Student: An isoleucine on a strand of the target, a PepSY domain-containing protein from Alphaproteobacteria, offers a greasy foothold among acidic residues. How does the starting nanobody meet it?

Target: MRKSLAILFLFATLGATGLARADEDDCTVPMAQWQPREAVQRVAAEQGVTVRRIKIDDGCYQINGRDASGRKVEIKVNPQTLEVIDIEYDD

Starting nanobody: QVQLQESGGGLVQPGGSLRLSCAASGDISSIQLIGWYRQSPGKQRELVATILLLGGLSHVYSVKGRFTISRENAKNAWYLQMNSLKPEDTGVYYCHALQGRKRHSWGQGTQVTVSS

Co-folded model of the target and the binder:
């Protein structure tokens, strides 16, 4: 609720917690500039990744799948340039 | 930590070729991806090519067909072959490495100038 967010308290709280808040989305691409999901699937296939799911995380596409050795992997890509931002193995 | 050092930049005429080198040292075994980026004056840094090390294999991606990224025989060196160069390719070229846990390392950059 807007009142329970207490703009006065929430503003002050956010300001105080701002000391620890340096987080930003990994990607800041306007939606109009996003490549279609099919392009992401092609990039994954070119990298030998068997795709289970493509989702949106931190403003980026995230490919969940398995690499050529069968390991579970999460690959985050920029939705406009399709460049790899991060790779996490989900063992 | 990984340390990266570029070399091979310089002045070249339009239509010429240039081969950039990136030497890596330090925690090489943690490298998941090596990339080449470029930055022209007044523009944002943009991706040129990558080699992704995934599943025990190397996966090559290049934005332009005139540019090819490669690795020399399991060495800790990567190359960017640039052919049919145009004045628009002028800029500072940076080597980049992605390690696990979003750790990114950048070289100092090497200037490439394509001019008549």
């Amino acid at each position: 609720m807007r009142k329970s967010l207490a703009i006065l308290f929430l503003f002050a709280t956010l300001g105080a917690t701002g000391l620890a808040r340096a987080d930003e989305d990994d990607c800041t691409v306007p939606m109009a500039q996003w490549q279609p999901r099919e392009a992401v699937q092609r990039v994954a296939a070119e990298q030998g990744v068997t795709v289970r799911r493509i989702k949106i995380d931190d403003g980026c596409y995230q490919i969940n799948g398995r690499d050529a050795s069968g390991r579970k992997v999460e690959i985050k890509v920029n939705p406009q340039t399709l460049e790899v931002i991060d790779i996490e193995y989900d063992d | 930590q990984v340390q990266l050092q570029e070399s091979g930049g310089g002045l070249v005429q339009p239509g010429g070729s240039l081969r950039l080198s990136c030497a890596a040292s330090g925690d090489i075994s943690s490298i998941q991806l090596i990339g080449w980026y470029r930055q022209s004056p007044g523009k944002q840094r943009e991706l040129v090519a990558t080699i992704l090390l995934l599943g025990g294999l190397s996966h090559v991606y290049s934005v332009k067909g005139r540019f090819t990224i490669s690795r020399e025989n399991a060495k800790n060196a990567w190359y960017l072959q640039m052919n049919s160069l145009k004045p628009e390719d002028t800029g500072v070229y940076y080597c980049h490495a992605l390690q696990g846990r979003k750790r990114h390392s950048w070289g100092q950059g090497t200037q490439v100038t394509v001019s008549s």

Tutor: All structures and outcomes here are computational estimates, not measurements. That isoleucine is Ile87, numbering each chain sequentially rather than by an antibody scheme. All three binder loops reach it: Gln32 from CDR1, Leu52 from CDR2 and Leu98 from CDR3. The binder's framework residues Tyr37 and Leu47 meet target Glu83.

Student: What happens in the binder's CDR2 with isoleucine in place of Leu52, methionine in place of Leu53 and lysine in place of Leu54?

Tutor: Computed binding goes down. Originally, Leu52 rests against target Gln47 and Ile87, Leu53 grazes Tyr89, and Leu54 lies against Asp67. The mutant cannot be placed reliably, and no single swap can be blamed.

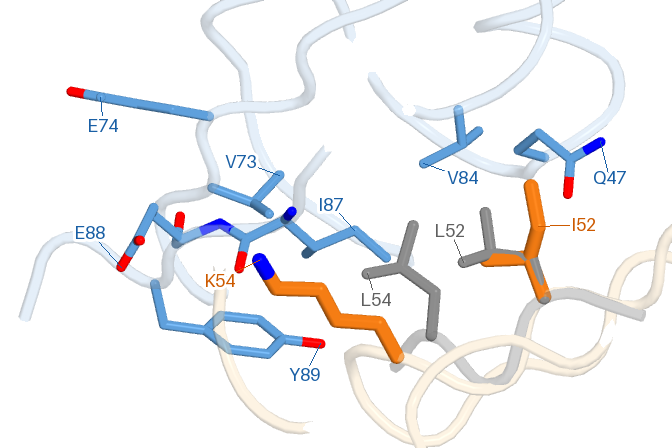
Lysine 54 and isoleucine 52 are overlaid on the earlier pose near target Gln47, Ile87 and Tyr89, with old side chains gray, new ones orange and target residues blue. Here and below, any dashes link polar atoms that lie close in one sampled model; only those that persist from model to model count as bonds in the text.

Student: And arginine in place of Lys102, in CDR3?

Tutor: That is expected to hurt. The lysine forms a salt bridge with target Asp26 and a backbone hydrogen bond to Asp86, close to the positive Lys76. Arginine keeps the charge, but its position is uncertain, leaving the loss unexplained.

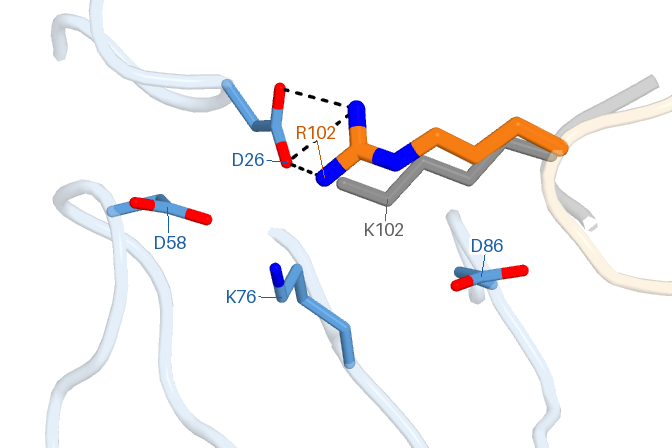
Arginine in place of Lys102 appears with target Asp26, Lys76 and Asp86.

Student: What about isoleucine in place of Leu53, with phenylalanine in place of both Leu54 and Leu98?

Tutor: The trio is predicted to destabilize the complex. Leu98 normally fits against target Asp86 and Ile87. Rigid rings may fit poorly there or beside target Asp67, though no dependable arrangement emerges to confirm it.

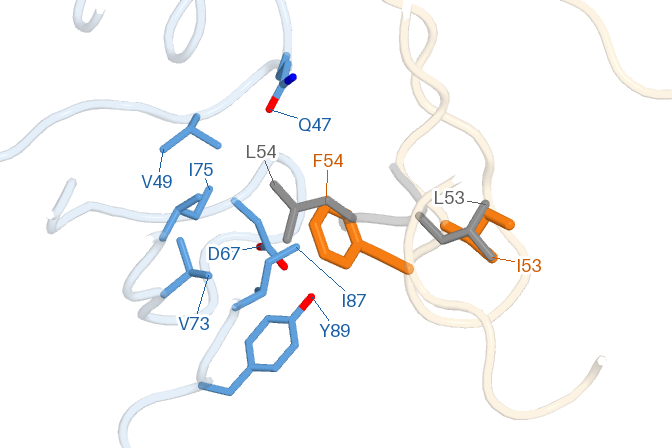
Phenylalanine 54 and isoleucine 53 are shown with target Asp67, Ile87 and Tyr89.

Student: Suppose we put glutamate in place of Gln32, valine in place of Leu33 and phenylalanine in place of Leu98?

Tutor: Computed binding falls. In CDR1, Gln32 covers target Ile87 and Leu33 covers Val84. The new contacts are unclear, but a charge beside nonpolar surface, valine's shorter reach or the ring's bulk could each contribute.

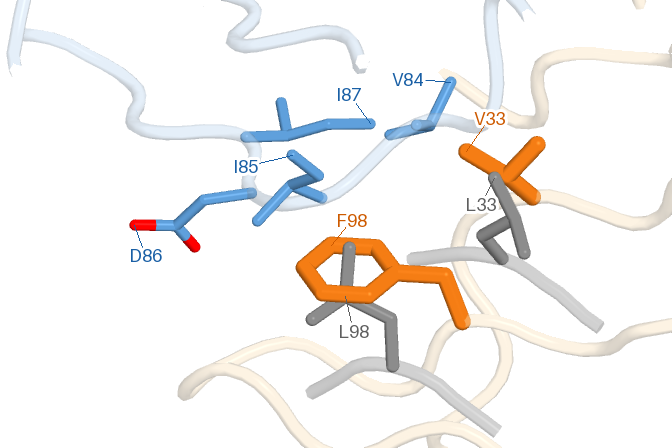
Phenylalanine 98 and valine 33 appear with target Val84 through Ile87.

Student: How does serine in place of Gly55 fare?

Tutor: This CDR2 swap is expected to hurt. Glycine's backbone hydrogen-bonds to target Asp67, while the mutant has no trustworthy placement. Perhaps the loop needs a backbone shape that glycine adopts more easily.

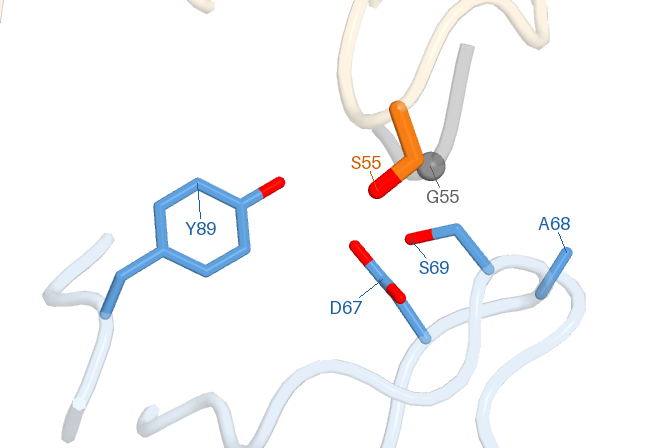
Serine in place of Gly55 is laid onto the earlier pose beside target Asp67, Ala68 and Ser69.

Student: What of isoleucine in place of Leu52, methionine in place of Leu54 and histidine in place of Leu98?

Tutor: Together they lower computed binding. The leucines touch target Gln47, Asp67, Asp86 and Ile87; what their replacements touch is uncertain. Altered shapes, or histidine's polarity, may spoil that fit.

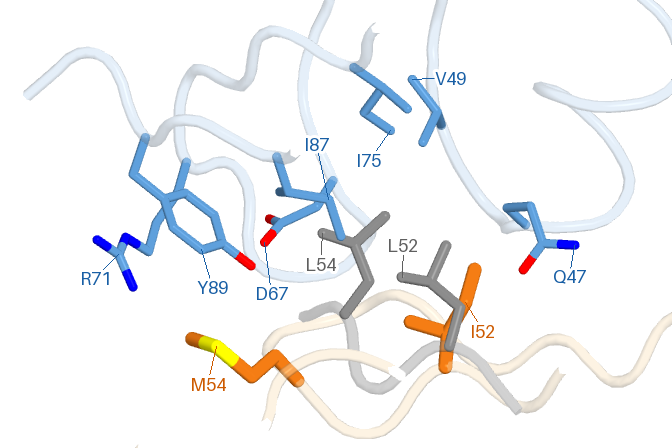
Methionine 54 and isoleucine 52 are superimposed on the earlier pose with target Gln47, Asp67 and Ile87.

Student: And glutamate in place of Leu33, alone?

Tutor: It is predicted to destabilize the complex. Leucine gives target Val84 a hydrophobic partner. Glutamate cannot be located with confidence, but burying its charge against valine would probably be costly.

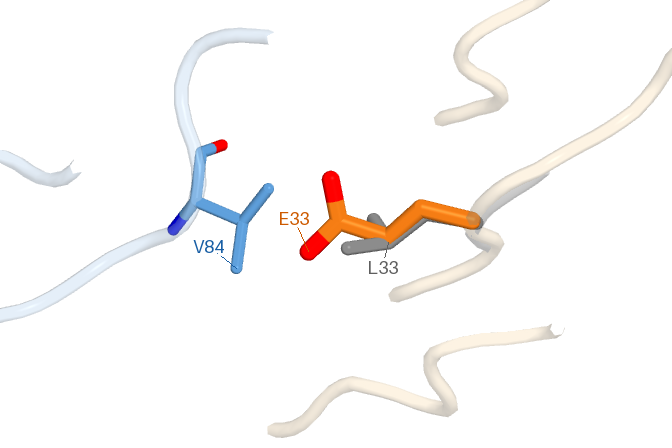
Glutamate in place of Leu33 is overlaid on the earlier pose beside target Val84.

Student: What about tyrosine in place of Leu33, methionine in place of Leu54 and leucine in place of Lys102?

Tutor: Computed binding drops, and the docking is unresolved. Leucine cannot keep lysine's salt bridge to target Asp26, and tyrosine might crowd target Val84, but the swaps' effects cannot be separated.

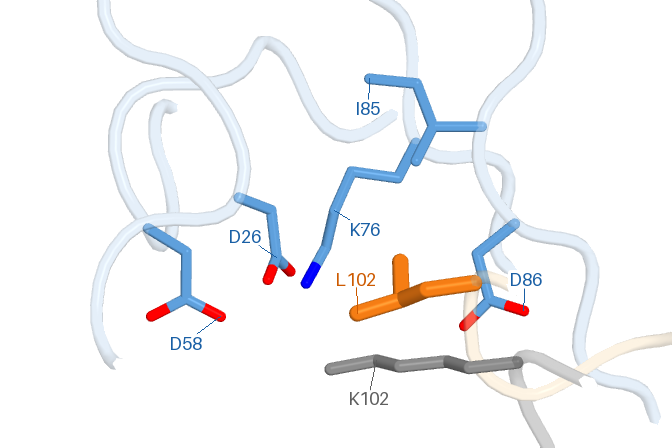
Leucine in place of Lys102 is shown with target Asp26, Lys76 and Asp86.

Student: What does phenylalanine in place of Leu52 do?

Tutor: It is expected to hurt. Leucine nestles against target Gln47 and Ile87, whereas the ring's placement is doubtful. Both are hydrophobic, so shape probably matters here, consistent with the losing mutants that carry isoleucine 52.

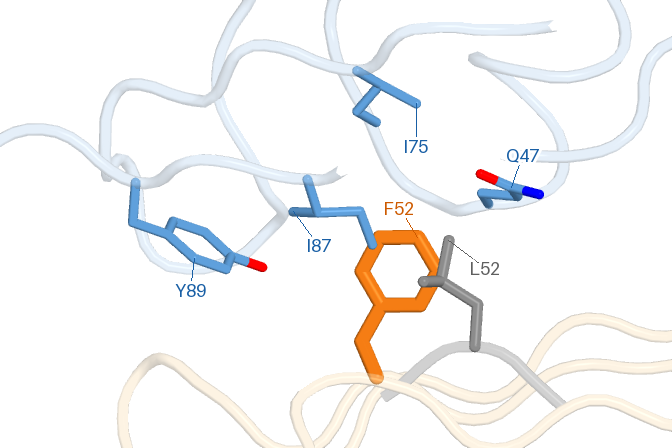
Phenylalanine in place of Leu52 appears with target Gln47, Ile75, Ile87 and Tyr89.

Student: And alanine in place of both Gly55 and Leu98, plus arginine in place of Lys102?

Tutor: Computed binding goes down, so the starting design remains the running best. No reliable new contacts emerge. Alanine 98 offers target Ile87 less surface, and alanine 55 might disturb the backbone bond to target Asp67.

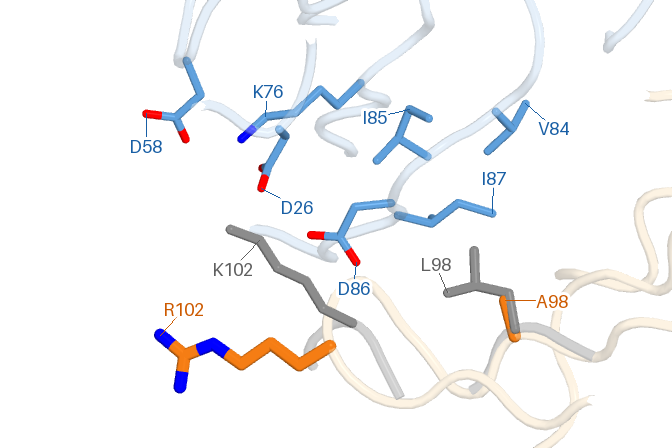
Arginine 102 and alanine 98 are laid onto the earlier pose with target Asp26, Asp86 and Ile87.

Student: How about glycine in place of Arg101, in CDR3?

Tutor: That is expected to help, and this mutant becomes the running best. Arginine only brushes target Asp86 and Glu88; glycine still brushes Asp86. Elsewhere, binder Gln32 gains a hydrogen bond to the target backbone at Ile87. Binder Leu98 and His104 settle against target Ile85, with Leu98 leaving Asp86. Glycine may free the loop to seat its neighbors better.

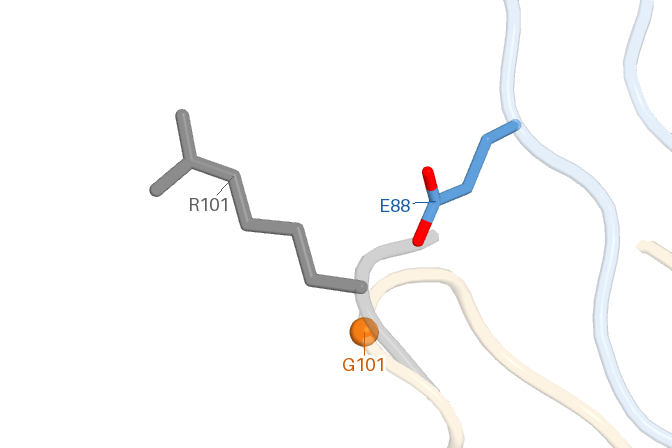
Glycine in place of Arg101 is shown with target Glu88.

Student: From there, what about tryptophan in place of Gln32, tyrosine in place of His59 and aspartate in place of His104?

Tutor: Computed binding falls sharply. The original side chains, one per loop, hydrogen-bond to the target backbone at Ile87, Gln47 and Ile85, respectively. The mutant's arrangement is uncertain, but such bonds demand precise geometry that these replacements probably miss.

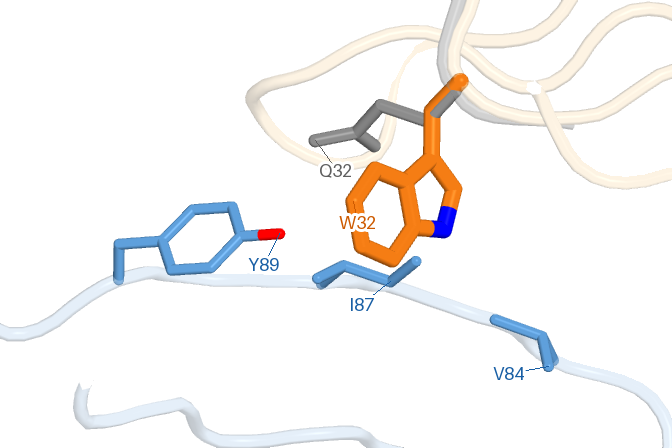
Tryptophan in place of Gln32 is overlaid on the earlier pose with target Val84, Ile87 and Tyr89.

Student: And isoleucine in place of Gln32, serine in place of Gly55 and tyrosine in place of Leu98?

Tutor: They are predicted to destabilize the complex greatly. Isoleucine's side chain cannot hydrogen-bond to target Ile87, serine may disturb the bond to Asp67, and tyrosine may crowd Ile85. Without a dependable structure, these remain possibilities.

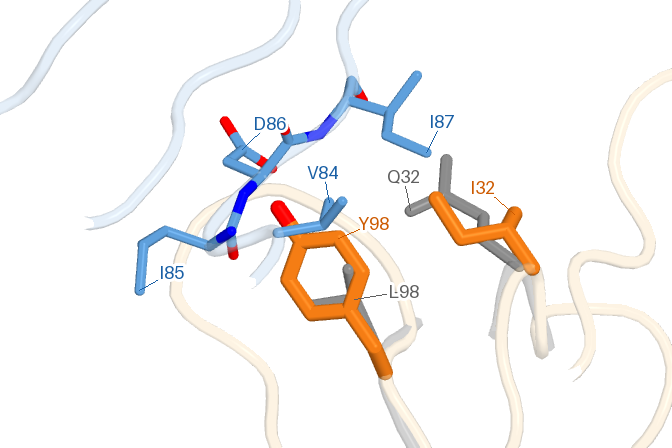
Tyrosine 98 and isoleucine 32 are superimposed on the earlier pose along target Val84 through Ile87.

Student: Within CDR2, what of tyrosine in place of Gly55, methionine in place of Leu57 and leucine in place of His59?

Tutor: This is expected to hurt badly. Leu57 only skims target Ala68, whereas Gly55 and His59 hydrogen-bond to target Asp67 and Gln47. Losing those bonds is a plausible cause, though the new contacts are unknown.

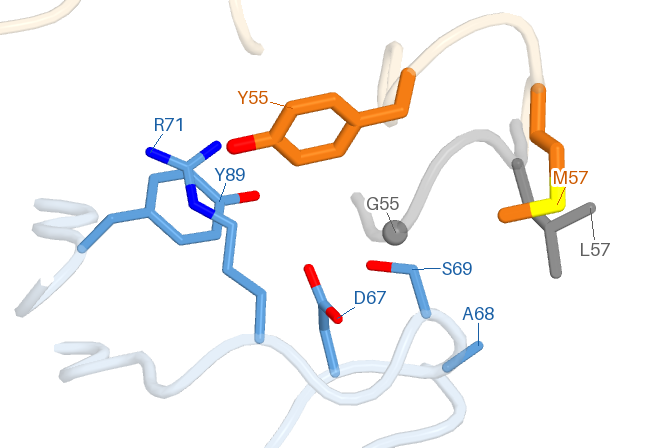
Tyrosine 55 and methionine 57 are laid onto the earlier pose near target Asp67, Ala68 and Arg71.

Student: What about alanine in place of Leu57, tyrosine in place of Ser58 and arginine in place of Lys102?

Tutor: Computed binding goes up greatly, and all three swaps enter the running best. Ser58 has no consistent partner, but tyrosine lies against Val43 and Gln47 on the target's helix, while Ala57 grazes Glu46 and Gln47. Arg102 keeps the salt bridge to target Asp26 and adds one to Asp86.

The binder also shifts. Its Leu33 reaches target Ile87, and its Tyr37 and Thr50 hydrogen-bond to Glu83 and Gln47, respectively. Its Leu54 and Gly55 leave target Asp67, and His59 stops resting on Gln47. Since arginine alone is expected to hurt the starting design, any benefit probably depends on these new surroundings; no swap earns sole credit.

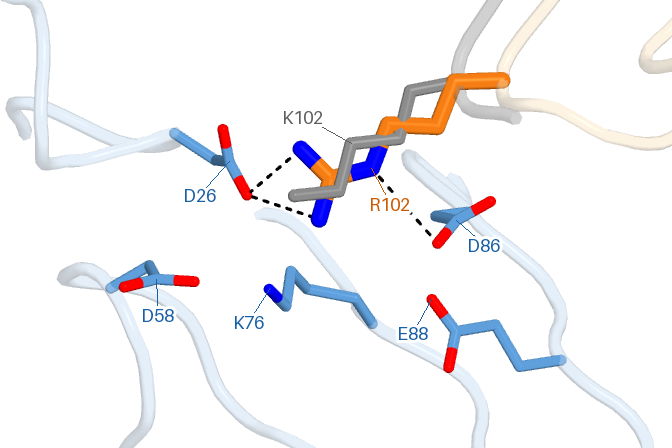
Arginine in place of Lys102 appears with target Asp26, Lys76, Asp86 and Glu88.

Student: And asparagine in place of Thr50, valine in place of Leu53 and arginine in place of Leu54?

Tutor: These CDR2 swaps are predicted to stabilize the complex and are kept. Asn50 preserves the hydrogen bond to target Gln47, and position 53 has no lasting contact either way. Leu54 only skirts the surface around target Asp67; arginine lies against Tyr89, although near the positive Arg71. That packing may outweigh the repulsion, but its contribution is not isolated.

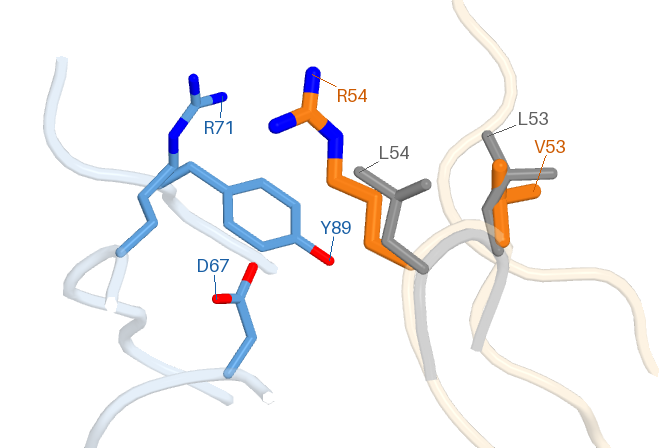
Arginine 54 and valine 53 are shown with target Asp67, Arg71 and Tyr89.

Student: Which design is best overall?

Tutor: That one, carrying Asn50, Val53, Arg54, Ala57, Tyr58, Gly101 and Arg102. Its computed binding is far better than the start's, and its interface is confidently predicted.

Final nanobody: QVQLQESGGGLVQPGGSLRLSCAASGDISSIQLIGWYRQSPGKQRELVANILVRGGAYHVYSVKGRFTISRENAKNAWYLQMNSLKPEDTGVYYCHALQGGRRHSWGQGTQVTVSS

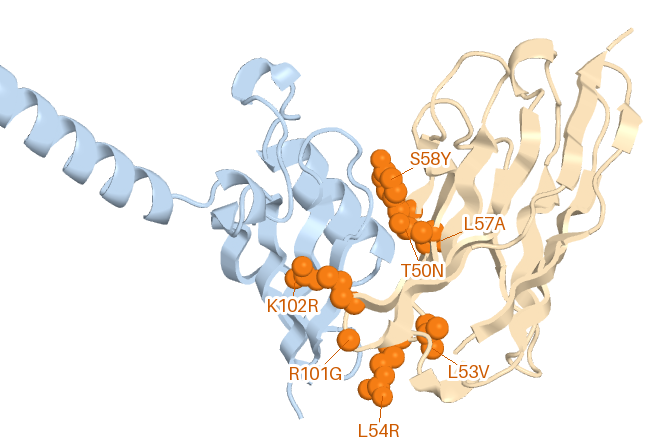
The whole final complex shows the target in pale blue and the binder in pale orange, with side chains that differ from the start as orange spheres.

Student: So what does this target want from a binder?

Tutor: The predictions favor hydrophobic packing flanked by backbone hydrogen bonds. Binder Leu33 and Leu98 cover target Val84 and Ile87, while binder Gln32 and His104 bond to the strand's backbone, and Tyr37 and Leu47 meet target Glu83.

At the helix, they favor surrounding target Gln47 with an aromatic residue at binder position 58, leucine at 52, a hydrogen-bonding side chain at 50 and the backbone of Gly56. Positive side chains suit the acidic edges: binder Arg102 pairs with target Asp26 and Asp86 in this pose, and binder Lys64 with target Glu46. Glycine is preferred over arginine at binder position 101.

In the binder, the predictions disfavor glutamate at 33, phenylalanine at 52 and, at least in the earlier pose, replacing Gly55. Replacing Gln32, His59, Leu98 or His104 also looks risky, though that evidence comes only from combined swaps.